Engineer: The target is a putative pyridoxamine 5'-phosphate oxidase domain-containing protein from Lactobacillus.

Target sequence: MRFLNDDSTNNDFLDFVTDDIHNAVVSTVDKYDHPYAQVCDMLYHTDGKLYLMTKEGNELFNCIKRAPELVITASKGDGTMGSVGIALKGKAYIVDHKYQSEIFATNPYLNQIYASHLEEAKEYMHTIEVQLESGSIYDIRLNPIYQRKFQF

Starting minibinder: GPDDRLTPEEQIDAFRTSQVAQAAAALIYVLRKRGVDVTPGLYERIVDVALRAFGAPPDRRDAVLELLRRLS

The two are predicted to dock like this:
């Protein structure tokens, strides 16, 4: 995992988010106004926007279709001083198959997961576009502990 | 500063607690943006969802609740 500092750009932060952290918890609200959280991969970014995927008709898809407010949180490391946390706030939208080619190209493990059903899977998988508002990092790999906020 | 007084073990524990509390605060934020009234009973459900999402041990529950109440 790379280190960030005060010279890091928003693009550097999003590279860290997609490439080094990758796996996160998405927090949203279901149709009953109950809290809902799900694990999701942070797959791609461009133009200050973050992209995930979800299958048509599953709970995350339905939550986002109903309302766009979304928070993404993750921690990664060994659970000791080798750990880092991030958070992202923004609004999420289902955008059909936008950037699906780039997502699969930069995440080749997706081809292995779907294998013989790849083209069928791509049809039902939708791209989530997250229009980011803010982000943060809390990095205990550094002494002193590194904390920073990013505005989008 | 305050971080100069913490042992490495205490720093790790504070980090883990703050990450779960951050996820709980994220859920409160989204609920409030949806117009949901966040009652005391909902705080416990929110923290339980956050603990499960991070795979965090349940013995952090009270520390997370305390931190969340101070932040809210």

Analyst: Every structure and binding outcome here comes from computed predictions of the interface, not from measurement.

Engineer: The binder's Ala50, in helix 2, has no consistent target contact. Is predicted binding gained or reduced with p.Ala50Gly?

Analyst: Reduced, and the complex cannot be modelled with confidence. Contacts don't explain this, but glycine favors helices less than alanine and may loosen the binder's fold. The starting design remains the running best.

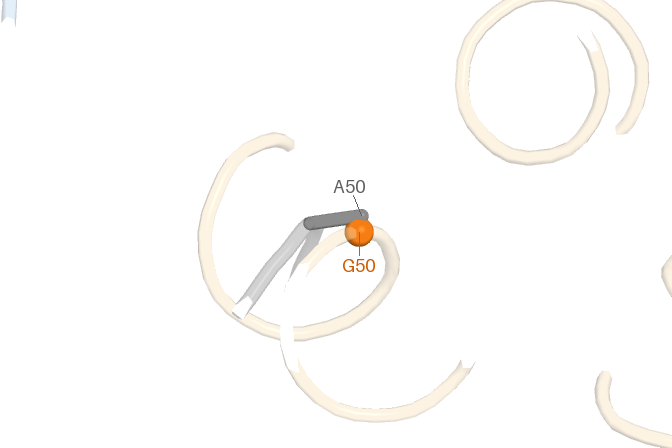
Close-up of p.Ala50Gly, with the old side chain gray and the new one orange; target residues, blue in these views, are too distant to appear here. Dashes in these pictures mark polar contacts in a single prediction; a bond that most other predictions lack is treated as absent in the text.

Engineer: Binder Ile12, in helix 1, touches target Thr80 and Met81, while binder Ala53, in helix 2, touches target Val25. Does p.Ile12Phe with p.Ala53Gln compromise predicted binding relative to the running best?

Analyst: Yes, the pair compromises it and leaves the pose uncertain. The ring may be too bulky, or glutamine too polar beside a valine, but their effects can't be separated.

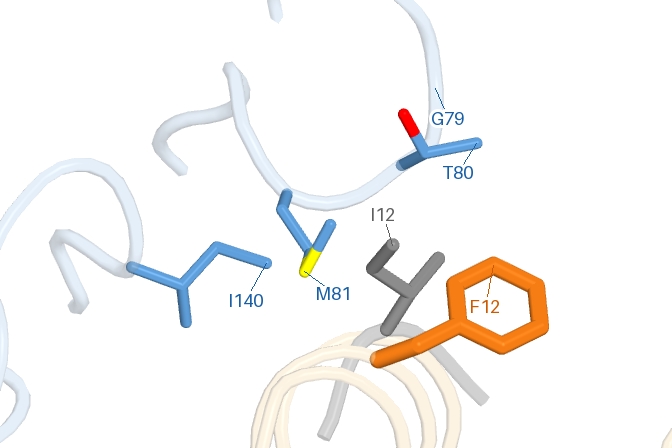
p.Ile12Phe beside target Gly79, Thr80, Met81 and Ile140.

Engineer: Ala26, in the binder's helix 1, rests against target Val71. Can the p.Ala26Phe variant out-bind the running best?

Analyst: No, it is predicted to fall short, with no reliable placement. Alanine probably lets the helix lie close to the target's strand, where a ring would lack room.

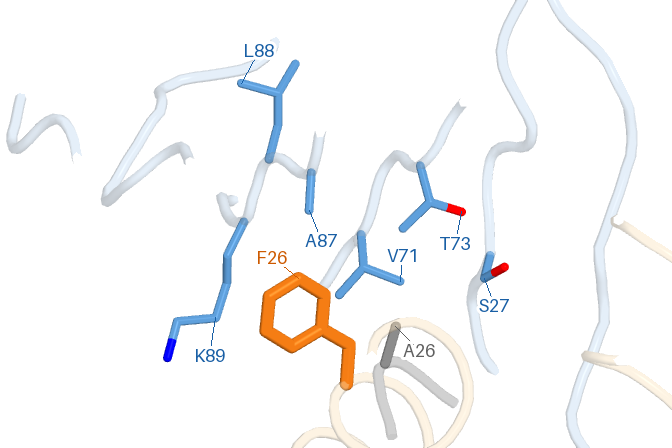
p.Ala26Phe with target Ser27, Val71, Thr73 and Lys89.

Engineer: Binder Tyr29, a turn further along, also touches target Val71. Does p.Tyr29Leu leave predicted affinity intact?

Analyst: No, it drops, and the binding mode becomes unclear. Leucine is still hydrophobic, so the tyrosine's reach, flat ring or hydroxyl may be what matters.

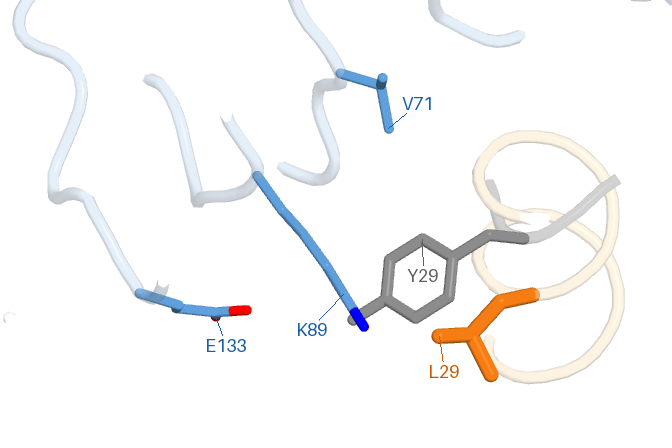
p.Tyr29Leu near target Val71, Lys89 and Glu133.

Engineer: Next come p.Ser18Lys, p.Tyr29Leu, p.Arg34Leu and p.Val49Met together. On the binder, Ser18 has no stable contact, Tyr29 meets target Val71, and Val49 grazes target Pro35 and Ala37. Arg34, late in helix 1, touches target Val29 and Ala67, forms a salt bridge with target Asp33 and sits near the like-charged target Arg66. Can I order this design without worrying about losing binding?

Analyst: No, binding is predicted to drop, and no dependable pose emerges. The design includes p.Tyr29Leu, already unfavorable alone, and gives up the salt-bridging arginine. The share of each substitution is unknown.

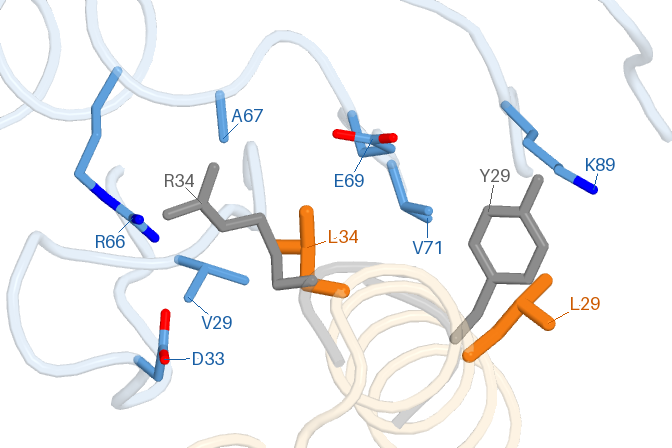
p.Arg34Leu and p.Tyr29Leu with target Val29, Asp33, Arg66, Val71 and Lys89.

Engineer: Binder Arg45, in helix 2, lies against target Pro35. Should the p.Arg45Tyr variant be considered a downgrade from the running best?

Analyst: Yes, a predicted downgrade, with an unresolved pose. Aromatic rings often pair well with proline, so that contact offers no clear explanation. Arginine's flexibility or charge may be useful here.

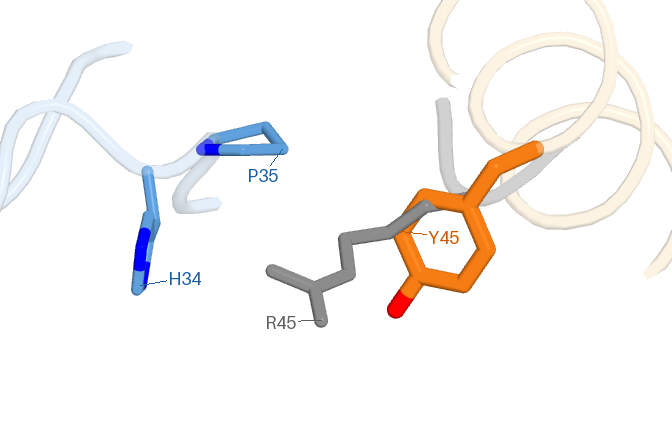
p.Arg45Tyr beside target His34 and Pro35.

Engineer: Back to binder Arg34, which bridges to target Asp33 but lies near target Arg66. Is binding gained or reduced with p.Arg34Asp?

Analyst: Reduced in the prediction, and the binder's position is in doubt. A negative charge might suit Arg66, but it would also face the target's acidic Asp33 and Glu69. Aspartate is probably too short to keep the contacts with target Val29 and Ala67 as well.

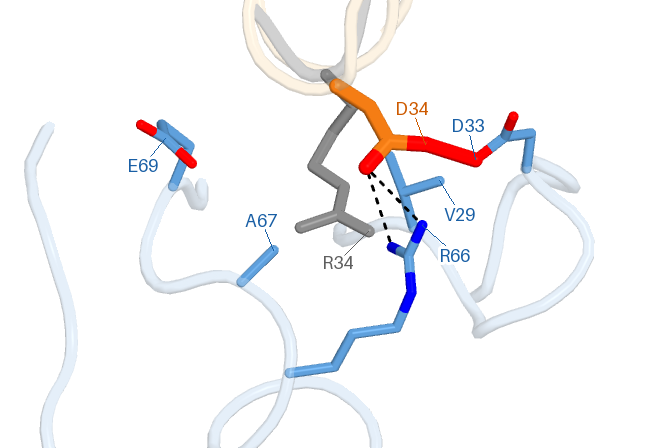
p.Arg34Asp among target Val29, Asp33, Arg66, Ala67 and Glu69.

Engineer: In the binder's helix 1, Phe15 contacts target Ser75, Ser83, Val84, Gly85, Tyr138 and Ile140. Arg16 hydrogen-bonds to the backbone of target Gly79, Gln19 touches target Ser75, and Leu31 meets target Val29 and Pro35. Does combining p.Phe15Ile, p.Arg16Lys, p.Gln19Lys and p.Leu31Phe compromise binding?

Analyst: Yes, predicted binding suffers, and the model gives no trustworthy arrangement. Both ends of the helix's contact face change at once, so no single substitution can be blamed.

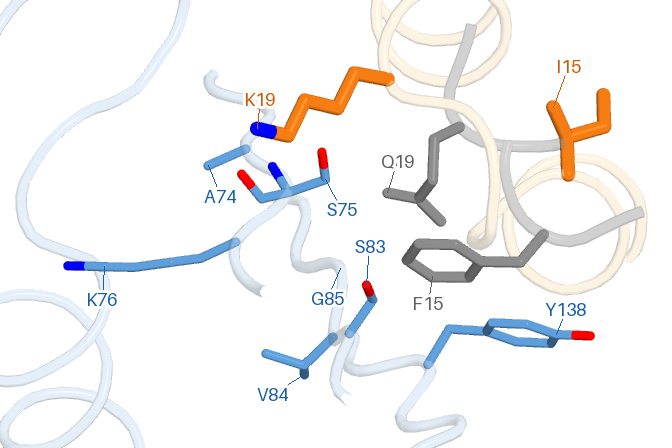
p.Phe15Ile and p.Gln19Lys, with the variant overlaid on the earlier design's pose, near target Ser75, Ser83, Val84 and Tyr138.

Engineer: Take p.Phe15Ile alone, replacing the ring that lies across the target's Ser83 to Gly85 stretch. Can this variant out-bind the running best?

Analyst: Yes, it is predicted to, and it becomes the running best. Ile15 only brushes target Thr80, but contacts shift elsewhere. Binder Gln19 gains a hydrogen bond to the backbone of target Ser75, binder Leu27 reaches target Ala37, and binder Tyr29 reaches target Lys89. Meanwhile, binder Ile12 leaves target Thr80 and Met81, and binder Lys33 leaves target Glu69. The smaller side chain may let the whole helix settle better, so a residue rich in contacts can still be worth replacing.

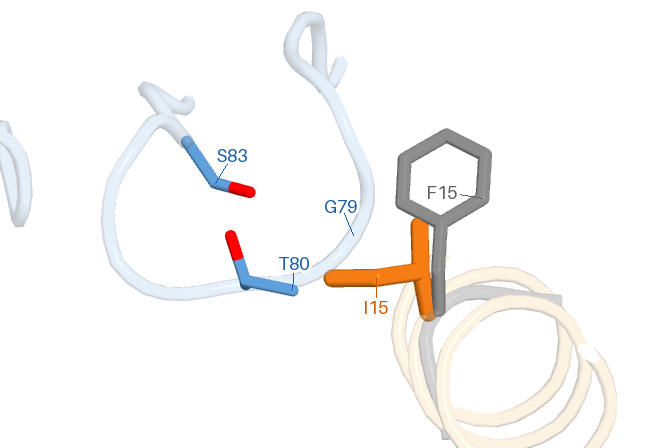
p.Phe15Ile, with the earlier binder overlaid on the variant's pose, near target Gly79, Thr80 and Ser83.

Engineer: With Ile15 in place, binder Leu31 touches target Val29. Does p.Leu31Phe leave affinity intact?

Analyst: No, predicted affinity drops sharply, and the pose is unreliable. The space beside Val29 seems to suit leucine better than a broad, rigid ring. That may also have hurt the earlier combination containing this substitution.

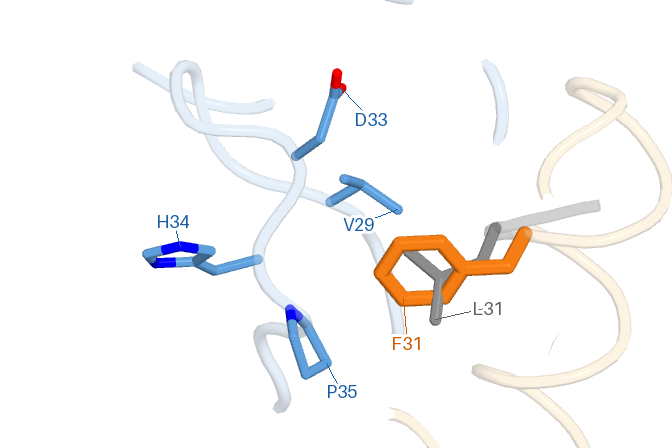
p.Leu31Phe with target Val29, Asp33, His34 and Pro35.

Engineer: Binder Arg34 now forms its salt bridge with target Glu69, still touching target Val29 and Ala67 near Arg66. Can I order p.Arg34Lys without worrying about losing binding?

Analyst: No, the prediction is for weaker binding, with no well-defined complex. Positive charge alone appears insufficient. Arginine's longer reach and flat guanidinium group may provide a fit that lysine, aspartate and leucine cannot.

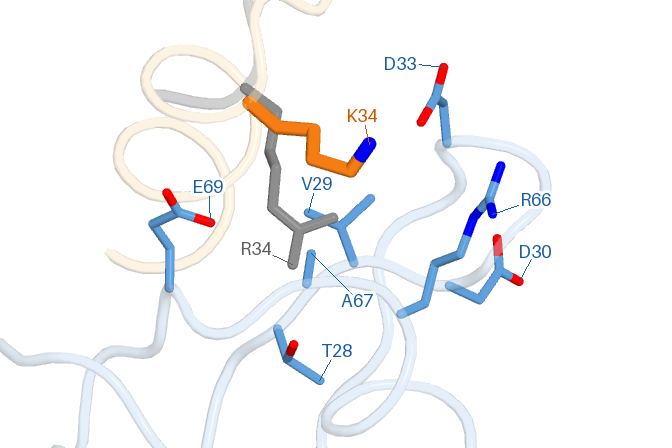
p.Arg34Lys among target Val29, Asp33, Arg66, Ala67 and Glu69.

Engineer: Now p.Gln22Met, p.Ala23Thr, p.Asp37Pro and p.Leu42Phe. In the binder's helix 1, Gln22 hydrogen-bonds to target Ser75, and Ala23 skims target Val25, Ser27 and Thr73. Its loop residue Asp37 and helix 2 residue Leu42 have no lasting contacts. Is this design a downgrade?

Analyst: No, a predicted upgrade, and all four substitutions carry into the running best. Met22 lies along target Thr73, Ala74 and Ser75, Thr23 meets target Val25, and Phe42 reaches target Pro35. Pro37 stays off the target. Fuller packing against the strands plausibly outweighs the lost hydrogen bond, though no substitution can be credited individually.

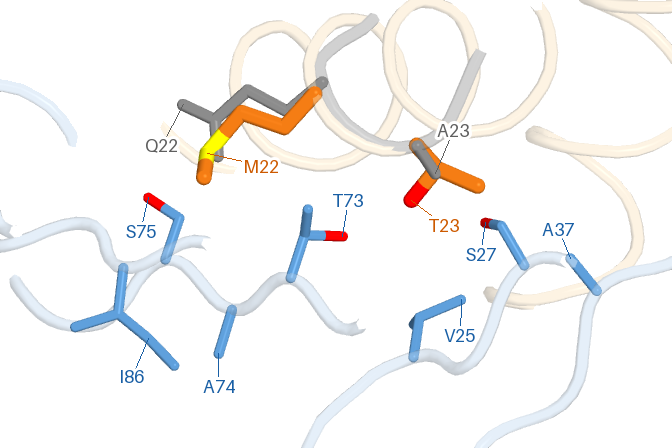
p.Gln22Met and p.Ala23Thr with target Val25, Thr73, Ala74 and Ser75.

Engineer: Binder Ala53 now touches target Ala37. Is binding gained or reduced with p.Ala53Val?

Analyst: Gained, as modelled, making this the running best. Val53 keeps target Ala37 and adds target Val25. A modestly larger nonpolar group probably fills the gap on this hydrophobic patch, which the longer, polar glutamine tried earlier may have suited less.

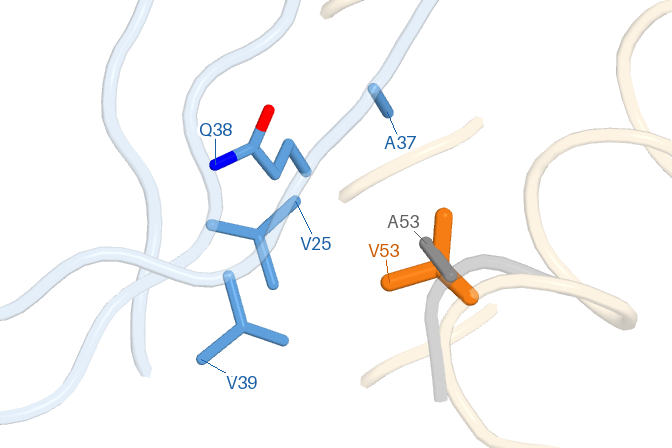
p.Ala53Val beside target Val25, Ala37, Gln38 and Val39.

Engineer: Binder Ser18 currently touches target Met81, and binder Gln19 hydrogen-bonds to the backbone of target Ser75. Does p.Ser18Tyr with p.Gln19Leu compromise binding?

Analyst: No, it roughly matches the running best in the prediction, so neither substitution is kept. Tyr18 finds no steady partner, while Leu19 rests on target Ala74 and Ser75. The new packing may offset the lost contacts, or this region may simply be tolerant.

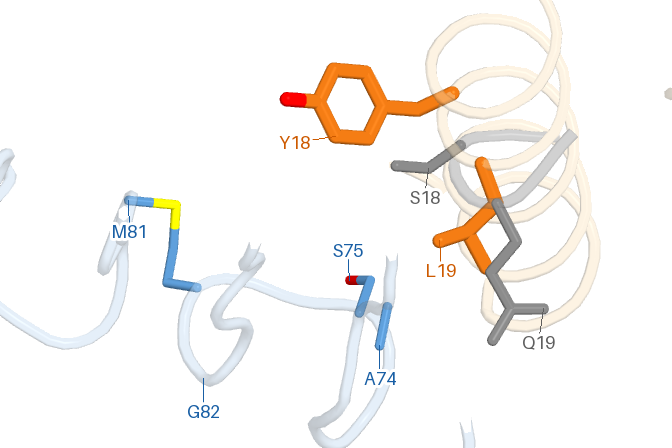
p.Gln19Leu and p.Ser18Tyr near target Ala74, Ser75, Met81 and Gly82.

Engineer: Val30, in the binder's helix 1, nestles among target Thr28, Val29, Glu69, Leu70 and Val71. Can the p.Val30Tyr variant out-bind the running best?

Analyst: No, it is predicted to fall far short, and the binder has no convincing placement. Valine appears to fit closely between these strands, where tyrosine would likely push the helix away.

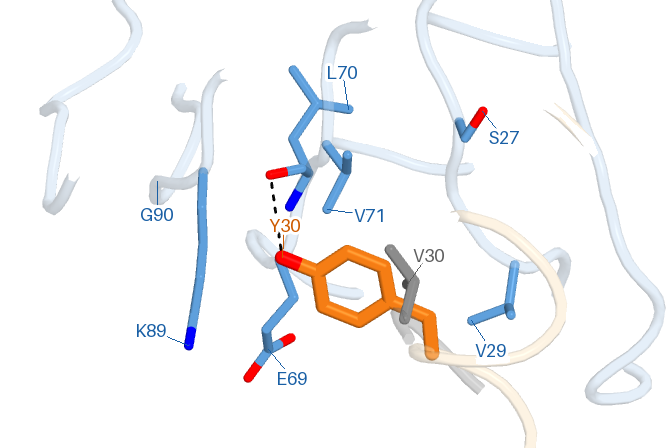
p.Val30Tyr with target Val29, Glu69, Leu70 and Val71.

Engineer: Binder Met22 lies against target Thr73 and Ala74. Does p.Met22Lys leave affinity intact?

Analyst: Yes, predicted affinity is about the same, and Met22 stays. Lys22 makes only light contact with target Thr73, Ala74, Ser75 and Gly85. The site is probably open enough for either flexible chain, with lysine's charge reaching solvent.

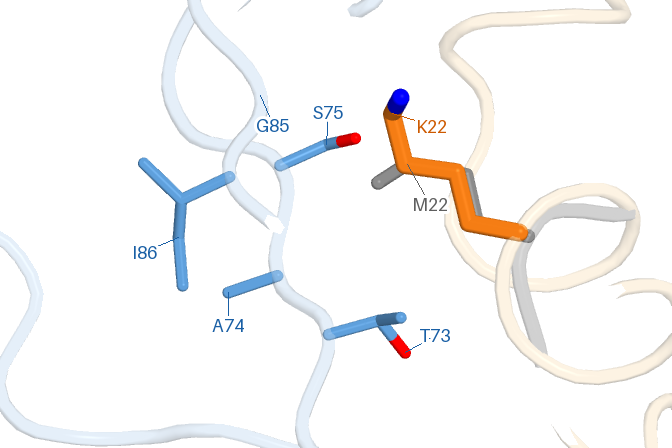
p.Met22Lys near target Thr73, Ala74, Ser75 and Gly85.

Engineer: Binder Ser18 and Gln19 still contact target Met81 and the target's Ser75 backbone, respectively. Can I order p.Ser18Ala with p.Gln19Lys without worrying about losing binding?

Analyst: Yes, binding is predicted to improve, and both join the running best. Ala18 has no regular contact, and Lys19 just grazes target Ser75. Binder Leu31 regains target Pro35 as binder Phe42 loses it. These contacts don't readily explain the gain. Alanine may stabilize the helix, but neither substitution is tested alone.

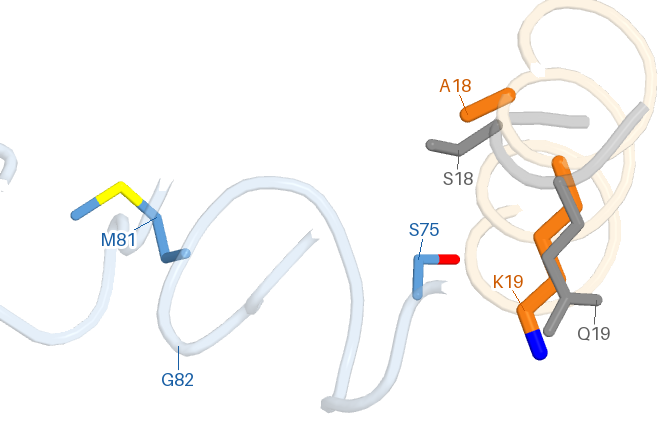
p.Gln19Lys and p.Ser18Ala near target Ser75, Met81 and Gly82.

Engineer: Binder Val30 sits against target Thr28, Val29, Leu70 and Val71. Should the p.Val30Ser variant be considered a downgrade from the running best?

Analyst: Yes, a large predicted downgrade, with no credible pose. Serine probably leaves a gap and puts a hydroxyl where nonpolar packing is needed. Since tyrosine also fares badly, the site seems to demand both the size and the hydrophobicity of valine.

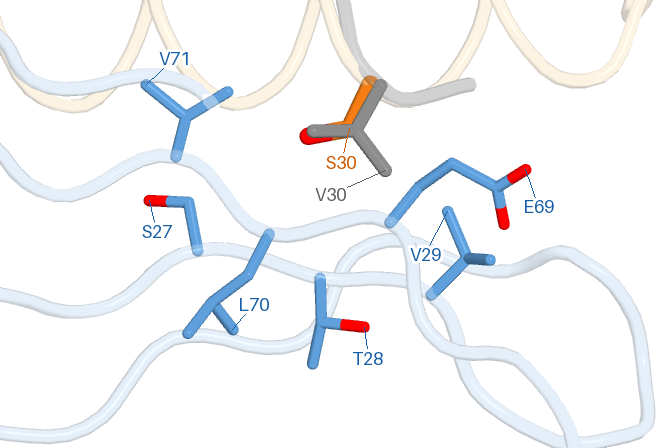
p.Val30Ser with target Thr28, Val29, Leu70 and Val71.

Engineer: Which design is best overall?

Analyst: The one carrying p.Phe15Ile, p.Ser18Ala, p.Gln19Lys, p.Gln22Met, p.Ala23Thr, p.Asp37Pro, p.Leu42Phe and p.Ala53Val. Its predicted binding is far better than the starting design's, and its interface is confidently modelled.

Final sequence: GPDDRLTPEEQIDAIRTAKVAMTAAALIYVLRKRGVPVTPGFYERIVDVALRVFGAPPDRRDAVLELLRRLS

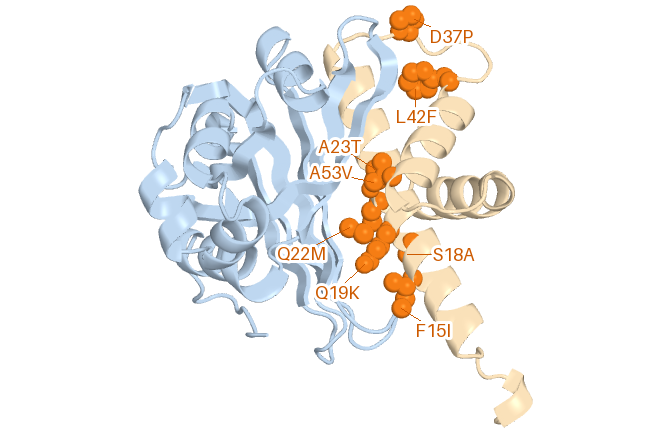
The whole final complex, with the target pale blue, the binder pale orange and side chains that differ from the start as orange spheres.

Engineer: What does this target want from a binder?

Analyst: The predictions favor a helix fitted closely to the target's strands. At its center, the binder needs small Ala26 and aromatic Tyr29 against target Val71, compact hydrophobic Val30 between target Val29 and Val71, and Leu31 against target Val29 and Pro35. Binder Leu27 spans target Ser27 and Pro35 to Ala37. From helix 2, Ile46 and Val49 cover target Pro35, while Val53 and Phe54 join helix 1's Thr23 at target Val25.

Toward the edges, the predictions prefer isoleucine to phenylalanine at binder position 15, beside the target's Asp78 and Gly79 loop. Binder Gln11 hydrogen-bonds to that loop's backbone, and binder Lys33 forms a salt bridge with target Glu133, though neither is tested by substitution. Arginine is favored at binder position 34, even without a salt bridge in the final model, whereas positions 18, 19 and 22 accept varied side chains.

On the binder, the predictions argue against rings at 26, 30 and 31, serine at 30, leucine at 29, tyrosine at 45 and glycine at 50.